User: What is the target, and where does the antibody meet it?

Model: It is a bacterial Trm112 family protein. The site is a helix with a neighbouring strand and loops.

User: Here is the target: MPTVAPDLVEILICPETKQPVRLMNAAELSRLNERIRGGALRNRGGGEVKQELAEALVREDGRVAYPVDDGIPVMLVEESIELG
And the starting Fv: VH: QVQLVQSGAEVKKPGASVKVSCKASGYTFTTHDIHWVRQAPGQGLEWMGWISSTGVVTNYAQKVQGRVTMTADTSTSTAYMDLRSLRSDDTAVYYCARLGDNGSLDVWGQGTTVTVSS VL: DIVMTQTPLSLSVTPGQPASISCKSSQSLYDSDGTSYPYWYLQKPGQPPQLLIYEASNRASGVPDRFSGSGSGTDFTLKISRVEAEDVGIYYCMQSYYLRLTFGQGTKVEIK

Folding the sequences together gives this model.
Amino acid sequence: MPTVAPDLVEILICPETKQPVRLMNAAELSRLNERIRGGALRNRGGGEVKQELAEALVREDGRVAYPVDDGIPVMLVEESIELG
Amino acid sequence: QVQLVQSGAEVKKPGASVKVSCKASGYTFTTHDIHWVRQAPGQGLEWMGWISSTGVVTNYAQKVQGRVTMTADTSTSTAYMDLRSLRSDDTAVYYCARLGDNGSLDVWGQGTTVTVSS
Amino acid sequence: DIVMTQTPLSLSVTPGQPASISCKSSQSLYDSDGTSYPYWYLQKPGQPPQLLIYEASNRASGVPDRFSGSGSGTDFTLKISRVEAEDVGIYYCMQSYYLRLTFGQGTKVEIK
């Protein structure tokens, strides 16, 4: 399975707030995937999040996650997930 | 009461494959991801990868990428690790461990000794 | 990957005396809900590893209070205030800041 390049992550910023992002750690991703498995999670665009994630990026403030699809960051606000 | 029980010891020749099982009990299997960690004789712990508890997503250590497949069967609460194209330096004890809510590997299997020798 | 470096790699201790093990990470261990520090494991002879300390300073259930963890950023320490015979084994620090977990090399603790 493709993984995101670490060098790419270092230069990514949130398109909404310009904050840097980093890879989610194991515990964060496990908790997010548990919410996804629960079947009621919607992204900020209102779409249902149906698929567990192999990787995700979290904004520096910890409030928003961006999915990574097959090693490709999806840096779109409407695809982002509120973390609380 | 939470327990991970692994399959028994294996002796293999170079070029063969091994599949280690890890059966969970005492908790709801789909609530915790499974990690695999190995330890060569007299050496430290080496992380091999993880599989989500539903078996949908995996992430593998670079050293074993291309030779390992991790799977899970939720109906039997069992995770599997299949290592192919075995080499003598794959001789190790292989552990499964579950990821706890705090990011620790909080429960470990008893280990499975895999010996690769000609 | 994050490299975890333990010192010392071997430690011989008189029973009842303190012991201290250092673990340094190649990057700061930080998560989105605060700070996330290394985890400490003890592997007793012939056994799988067992969790001692999570999130740098919290003792796992059943771990005696003679074990304590501390540190921040990249520098972490495990201390045993009074080493007992059952504390013999190999101690590992680990990070789970990334999905790709990494361990320190291990510190063998023996009784002299």
How should I read the comparisons?

Model: All structures and changes in binding are computed, and none has been checked by experiment. Each step mutates the template, the best design so far, and is compared with it. Numbering is sequential along each chain, and antibody residues are marked heavy or light.

User: What does light Y97→N do?

Model: The tyrosine, in CDR-L3, rests against target R22. Predicted affinity holds about level, so the template stays. Asparagine only grazes target N25, suggesting that the ring's contact contributes little here.

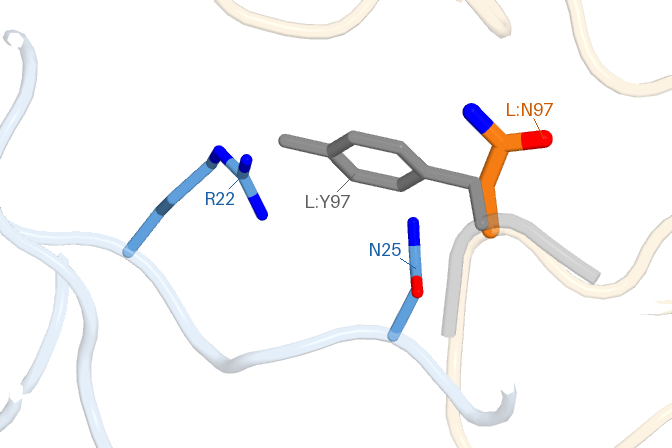
Light Y97→N, with the old side chain gray, the new one orange, and target R22 and N25 blue. Throughout, dashed lines are the polar contacts of just the one model drawn; the description keeps to bonds found in a majority of the models.

User: And heavy T31→E + heavy L99→V + light Y30→D + light S96→Y?

Model: Heavy L99 lies against target A26, light S96 skims target N25 and A26, and the other two have no stable contact. Predicted affinity falls sharply, and the set is dropped. The complex cannot be modelled reliably, so no single mutation can be blamed.

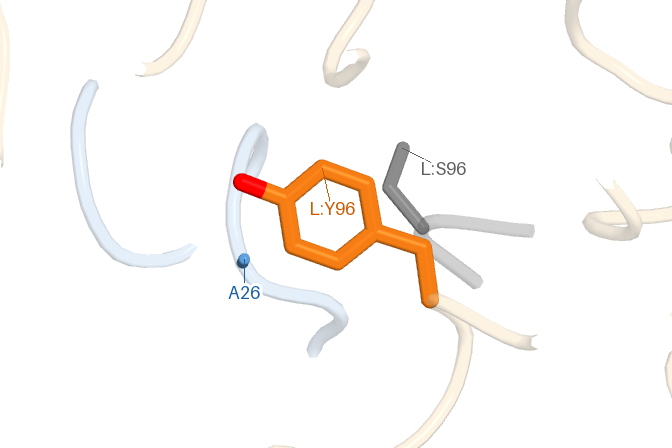
Light S96→Y with target A26.

User: What about light L99→A?

Model: This CDR-L3 leucine touches target A26, L29 and E55. Predicted affinity rises greatly, making this the template. Alanine keeps only target A26, but heavy W50 gains target A54, light Y37 meets target N25, and light S96 forms a backbone-to-backbone hydrogen bond with target A26. The smaller side chain probably lets the surrounding loops settle closer.

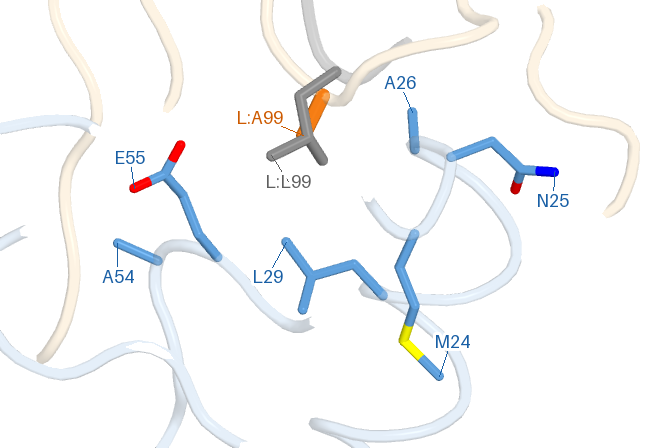
Light L99→A with target A26, L29, A54 and E55.

User: How does heavy S53→P + heavy L99→F + heavy N102→D + light D31→S fare?

Model: Heavy S53 and N102 brush target R37 and A27 respectively, heavy L99 touches target A26, and light D31 forms a salt bridge with target R22. Predicted affinity hardly moves, and the template stands. Proline leans on target R37, phenylalanine spans target A26, A27 and S30, and serine hydrogen-bonds to target R22 and N25. Losses may offset this: the bridge to target R22 goes, heavy D102 disengages, and heavy W50 leaves target L29.

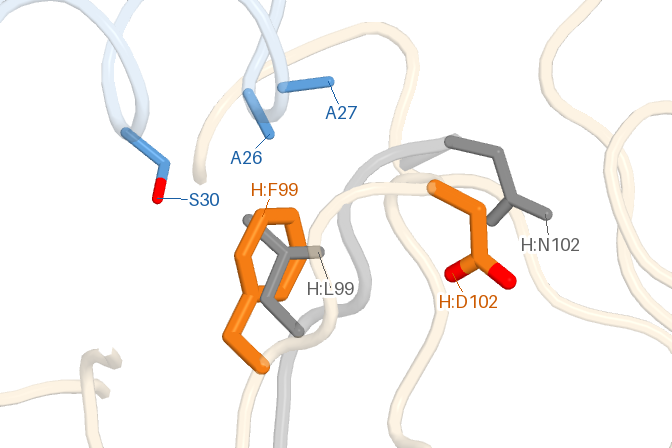
Heavy L99→F + heavy N102→D with target A26, A27 and S30.

User: And heavy T31→H + heavy W50→V?

Model: The threonine grazes target E34 and R37, while the CDR-H2 tryptophan covers target L29 and A54. Predicted affinity falls steeply, so neither mutation is kept. Histidine hydrogen-bonds to target E34, but valine makes no lasting contact. Losing the large hydrophobic ring is the likelier cause, though it is not isolated.

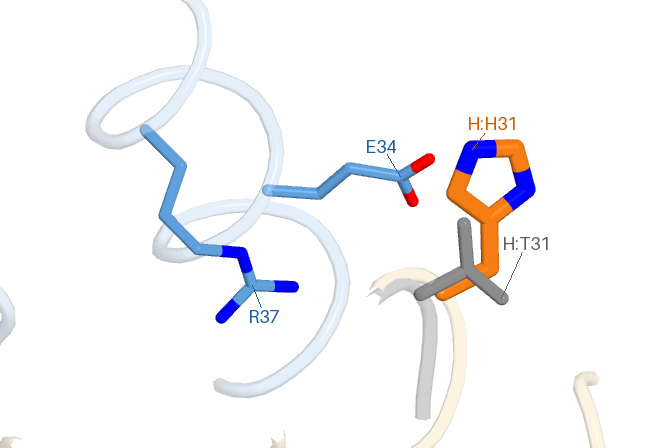
Heavy T31→H with target E34 and R37.

User: What happens with light D31→N?

Model: This CDR-L1 aspartate pairs with target R22 but sits near the similarly charged target E28. Predicted affinity is about unchanged, and the template remains. Asparagine hydrogen-bonds to target R22, perhaps trading weaker attraction for less repulsion.

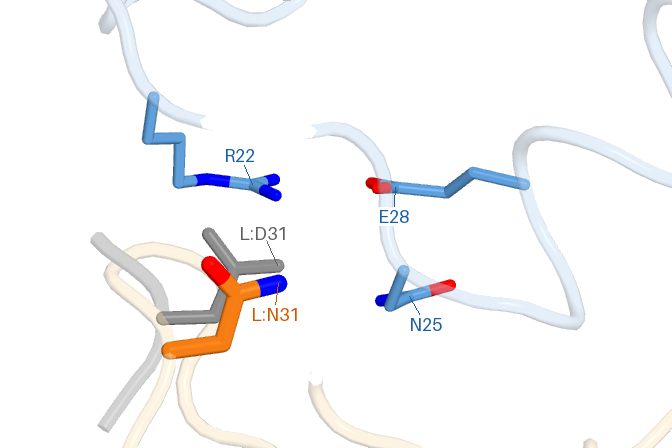
Light D31→N with target R22, N25 and E28.

User: And heavy S53→M + light D31→N + light S32→D + light L101→I?

Model: Heavy S53 skims target R37, light D31 pairs with target R22, light S32 hydrogen-bonds to the backbone of target E60, and light L101 brushes target A26. A large fall in predicted affinity rules the set out. Methionine contacts target R37 and E52, the asparagine and new aspartate both engage target R22, and isoleucine loses touch. These contacts do not readily explain the fall.

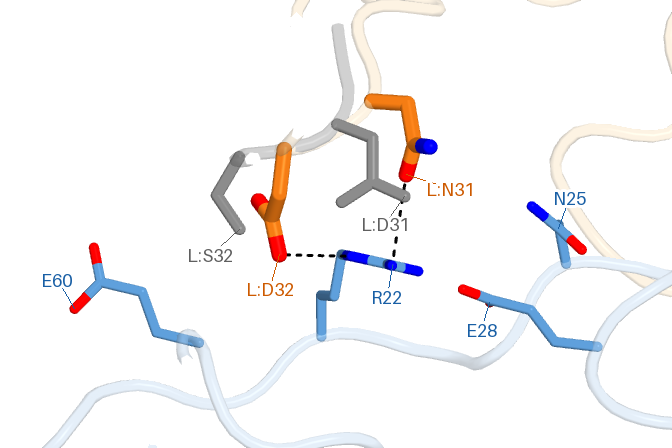
Light D31→N + light S32→D with target R22, N25, E28 and E60.

User: What does heavy D33→G do?

Model: The aspartate, in CDR-H1, only lightly touches target S30 and R37. Predicted affinity falls a long way, so aspartate stays. Glycine has no stable contact; it may loosen the loop or forfeit electrostatic attraction to target R37.

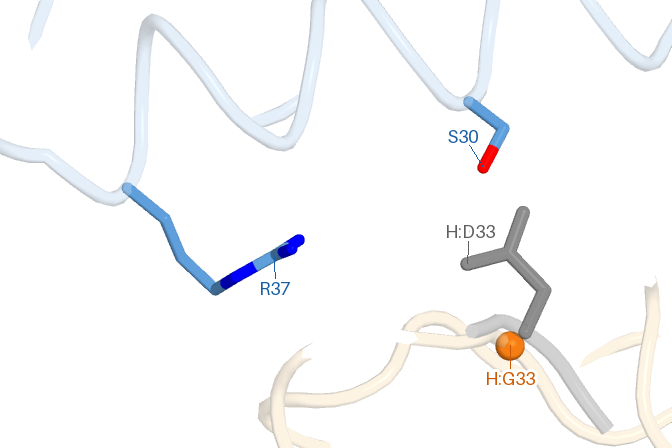
Heavy D33→G with target S30 and R37.

User: And heavy D33→L + heavy V56→R?

Model: The aspartate borders target S30 and R37, and the valine grazes target Q51 and E52. Predicted affinity falls heavily, and the pair is discarded. No dependable binding arrangement emerges. Losing the aspartate could suffice, as in the previous step, but arginine may contribute.

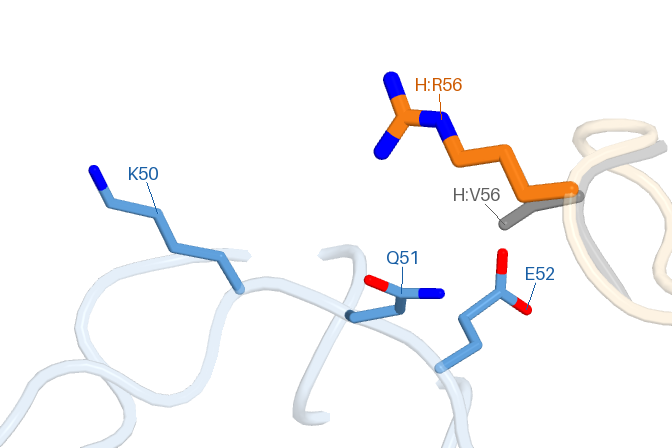
Heavy V56→R with target K50, Q51 and E52.

User: What about light D31→I?

Model: The aspartate still bridges to target R22, close to target E28. Predicted affinity rises, and isoleucine enters the template. It lies against target R22. Since asparagine also removes the charge without a gain, nonpolar contact with arginine's long side chain probably matters.

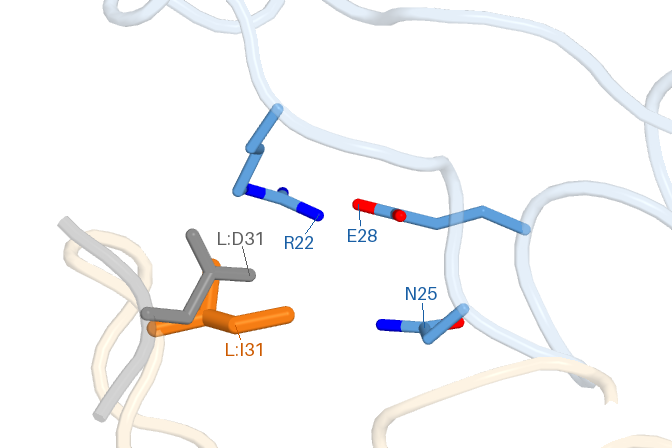
Light D31→I with target R22, N25 and E28.

User: How about heavy T31→A + light Y97→L?

Model: The threonine skims target E34 and R37, and the tyrosine now only brushes target R22, M24 and N25. Predicted affinity falls sharply, leaving the template as it is. Alanine keeps the same faint contacts, and leucine grazes target L23, M24 and N25. Such small shifts leave the result unexplained.

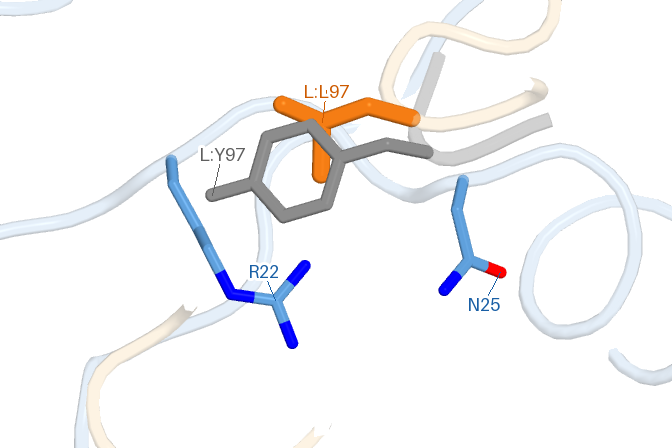
Light Y97→L with target R22 and N25.

User: And light Y37→H + light Y98→T?

Model: Light Y37 hydrogen-bonds to target N25, and light Y98 rests on target L23. Predicted affinity rises, so both mutations carry forward. Histidine just reaches target N25, and threonine skims target M24 through A26. Light S32 gains a hydrogen bond to the backbone of target E60, while light S96 loses its bond to target A26. The contacts offer no clear reason for the gain.

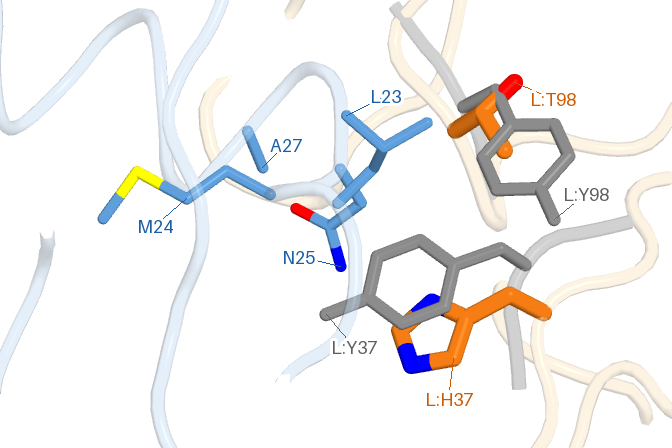
Light Y37→H + light Y98→T with target L23, M24, N25 and A27.

User: What does heavy L99→Y do?

Model: This CDR-H3 leucine sits against target A26. Predicted affinity falls drastically, and leucine stays. The complex has no trustworthy model. Phenylalanine is tolerated in an earlier combination, so the trouble may be burying a hydroxyl rather than size alone.

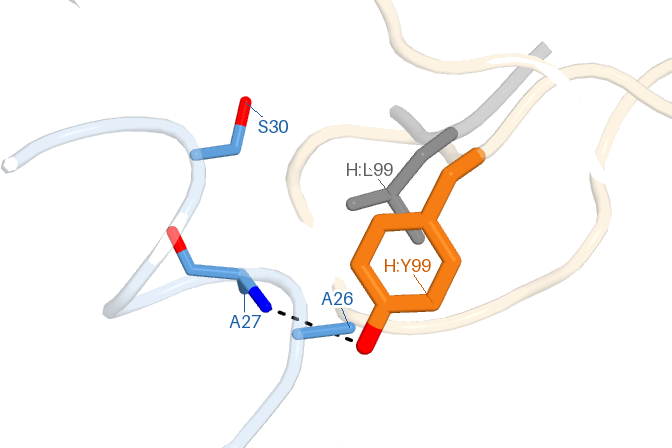
Heavy L99→Y with target A26, A27 and S30.

User: And heavy S53→P + heavy V56→A + light Y30→T + light H37→Y?

Model: Heavy S53 grazes target R37, heavy V56 leans on target E52, light Y30 has no stable partner, and light H37 brushes target N25. Predicted affinity rises, and the set joins the template. Proline presses against target R37, alanine retains target E52, and threonine stays clear. The restored tyrosine hydrogen-bonds to target N25, and light S96 regains its backbone bond to target A26. A closer fit at both ends of the helix may explain the gain, but the credit cannot be divided.

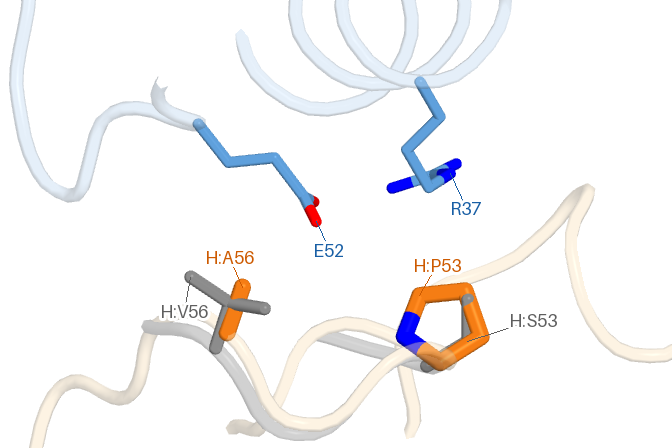
Heavy S53→P + heavy V56→A with target R37 and E52.

User: What about heavy T31→H alone?

Model: The threonine now rests on target E34. Predicted affinity stays much the same, as does the contact, and the template is retained. This points toward heavy W50→V as the cause of the earlier paired loss, although the template differs.

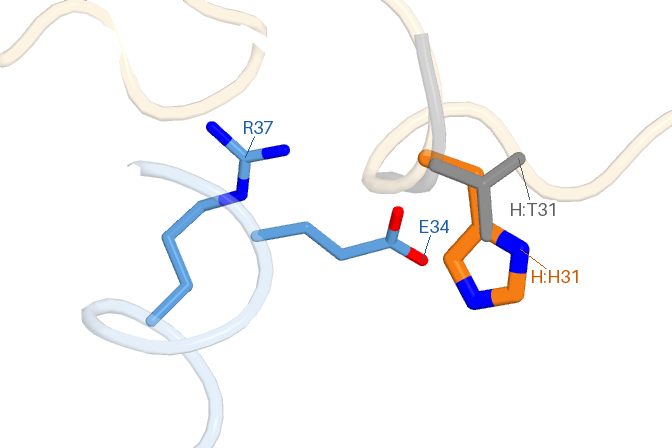
Heavy T31→H with target E34 and R37.

User: And heavy T31→A alone?

Model: Again the threonine starts against target E34. With little change in predicted affinity, the template stands. Alanine merely skims target S30, E34 and R37, so threonine's contact seems dispensable. That casts suspicion on light Y97→L in the earlier pair.

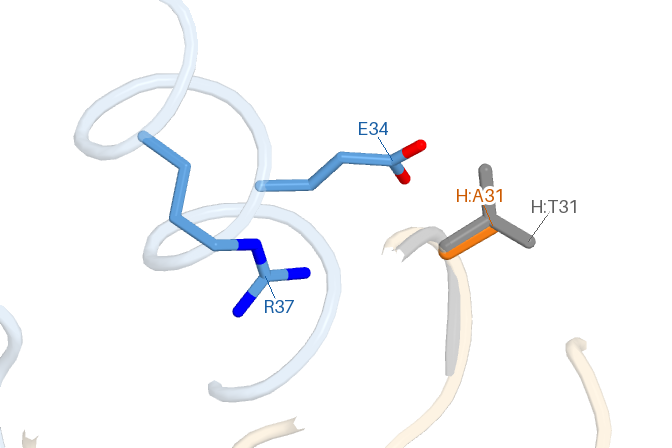
Heavy T31→A with target E34 and R37.

User: What does light S32→G do?

Model: The serine touches target E60 and hydrogen-bonds to its backbone. Predicted affinity is essentially steady, and serine is kept. Glycine gives up both contacts, which suggests they add little.

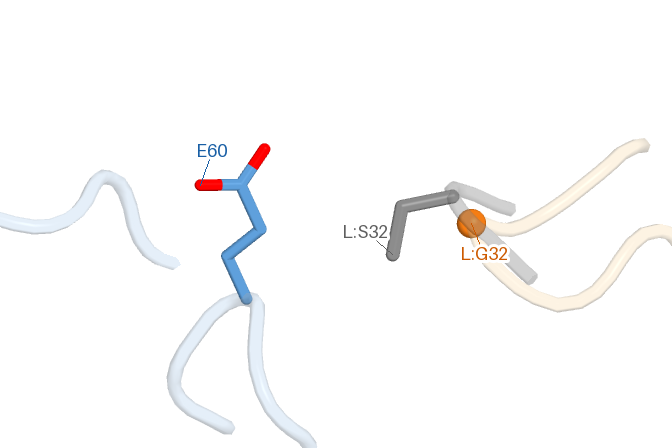
Light S32→G with target E60.

User: Which design ranks highest overall?

Model: The one carrying heavy S53→P + heavy V56→A + light Y30→T + light D31→I + light Y98→T + light L99→A. Its interface is modelled with confidence, and its predicted affinity is far above the start's.

Its sequence is: VH: QVQLVQSGAEVKKPGASVKVSCKASGYTFTTHDIHWVRQAPGQGLEWMGWISPTGAVTNYAQKVQGRVTMTADTSTSTAYMDLRSLRSDDTAVYYCARLGDNGSLDVWGQGTTVTVSS VL: DIVMTQTPLSLSVTPGQPASISCKSSQSLTISDGTSYPYWYLQKPGQPPQLLIYEASNRASGVPDRFSGSGSGTDFTLKISRVEAEDVGIYYCMQSYTARLTFGQGTKVEIK

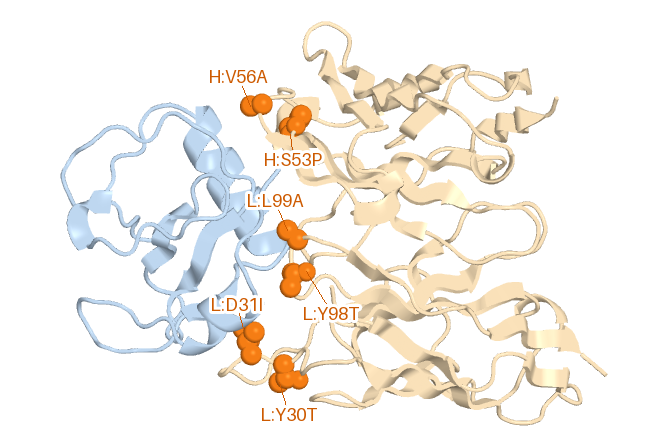
The final complex, with the target pale blue, the binder pale orange, and side chains that differ from the start as orange spheres.

User: What does this target want from a binder?

Model: The predictions favor close nonpolar contact along its helix: heavy L99 on target A26, heavy W50 on target L29 and nearby A54, and heavy P53 on target R37. Hydrogen bonds surround this patch, from heavy S52 and T54 to target E52, from light Y37 to target N25, and from the backbones of heavy T30, heavy D101 and light S96 to target R37, R31 and A26 respectively.

The clearest predicted preferences are a small side chain at light 99, a nonpolar one at light 31 against target R22, and aspartate at heavy 33 despite its faint contacts. Heavy 31 accepts histidine or alanine, and light 32 accepts glycine. The predictions argue against tyrosine at heavy 99 and against removing heavy D33, and less certainly against shrinking heavy W50 or placing leucine at light 97.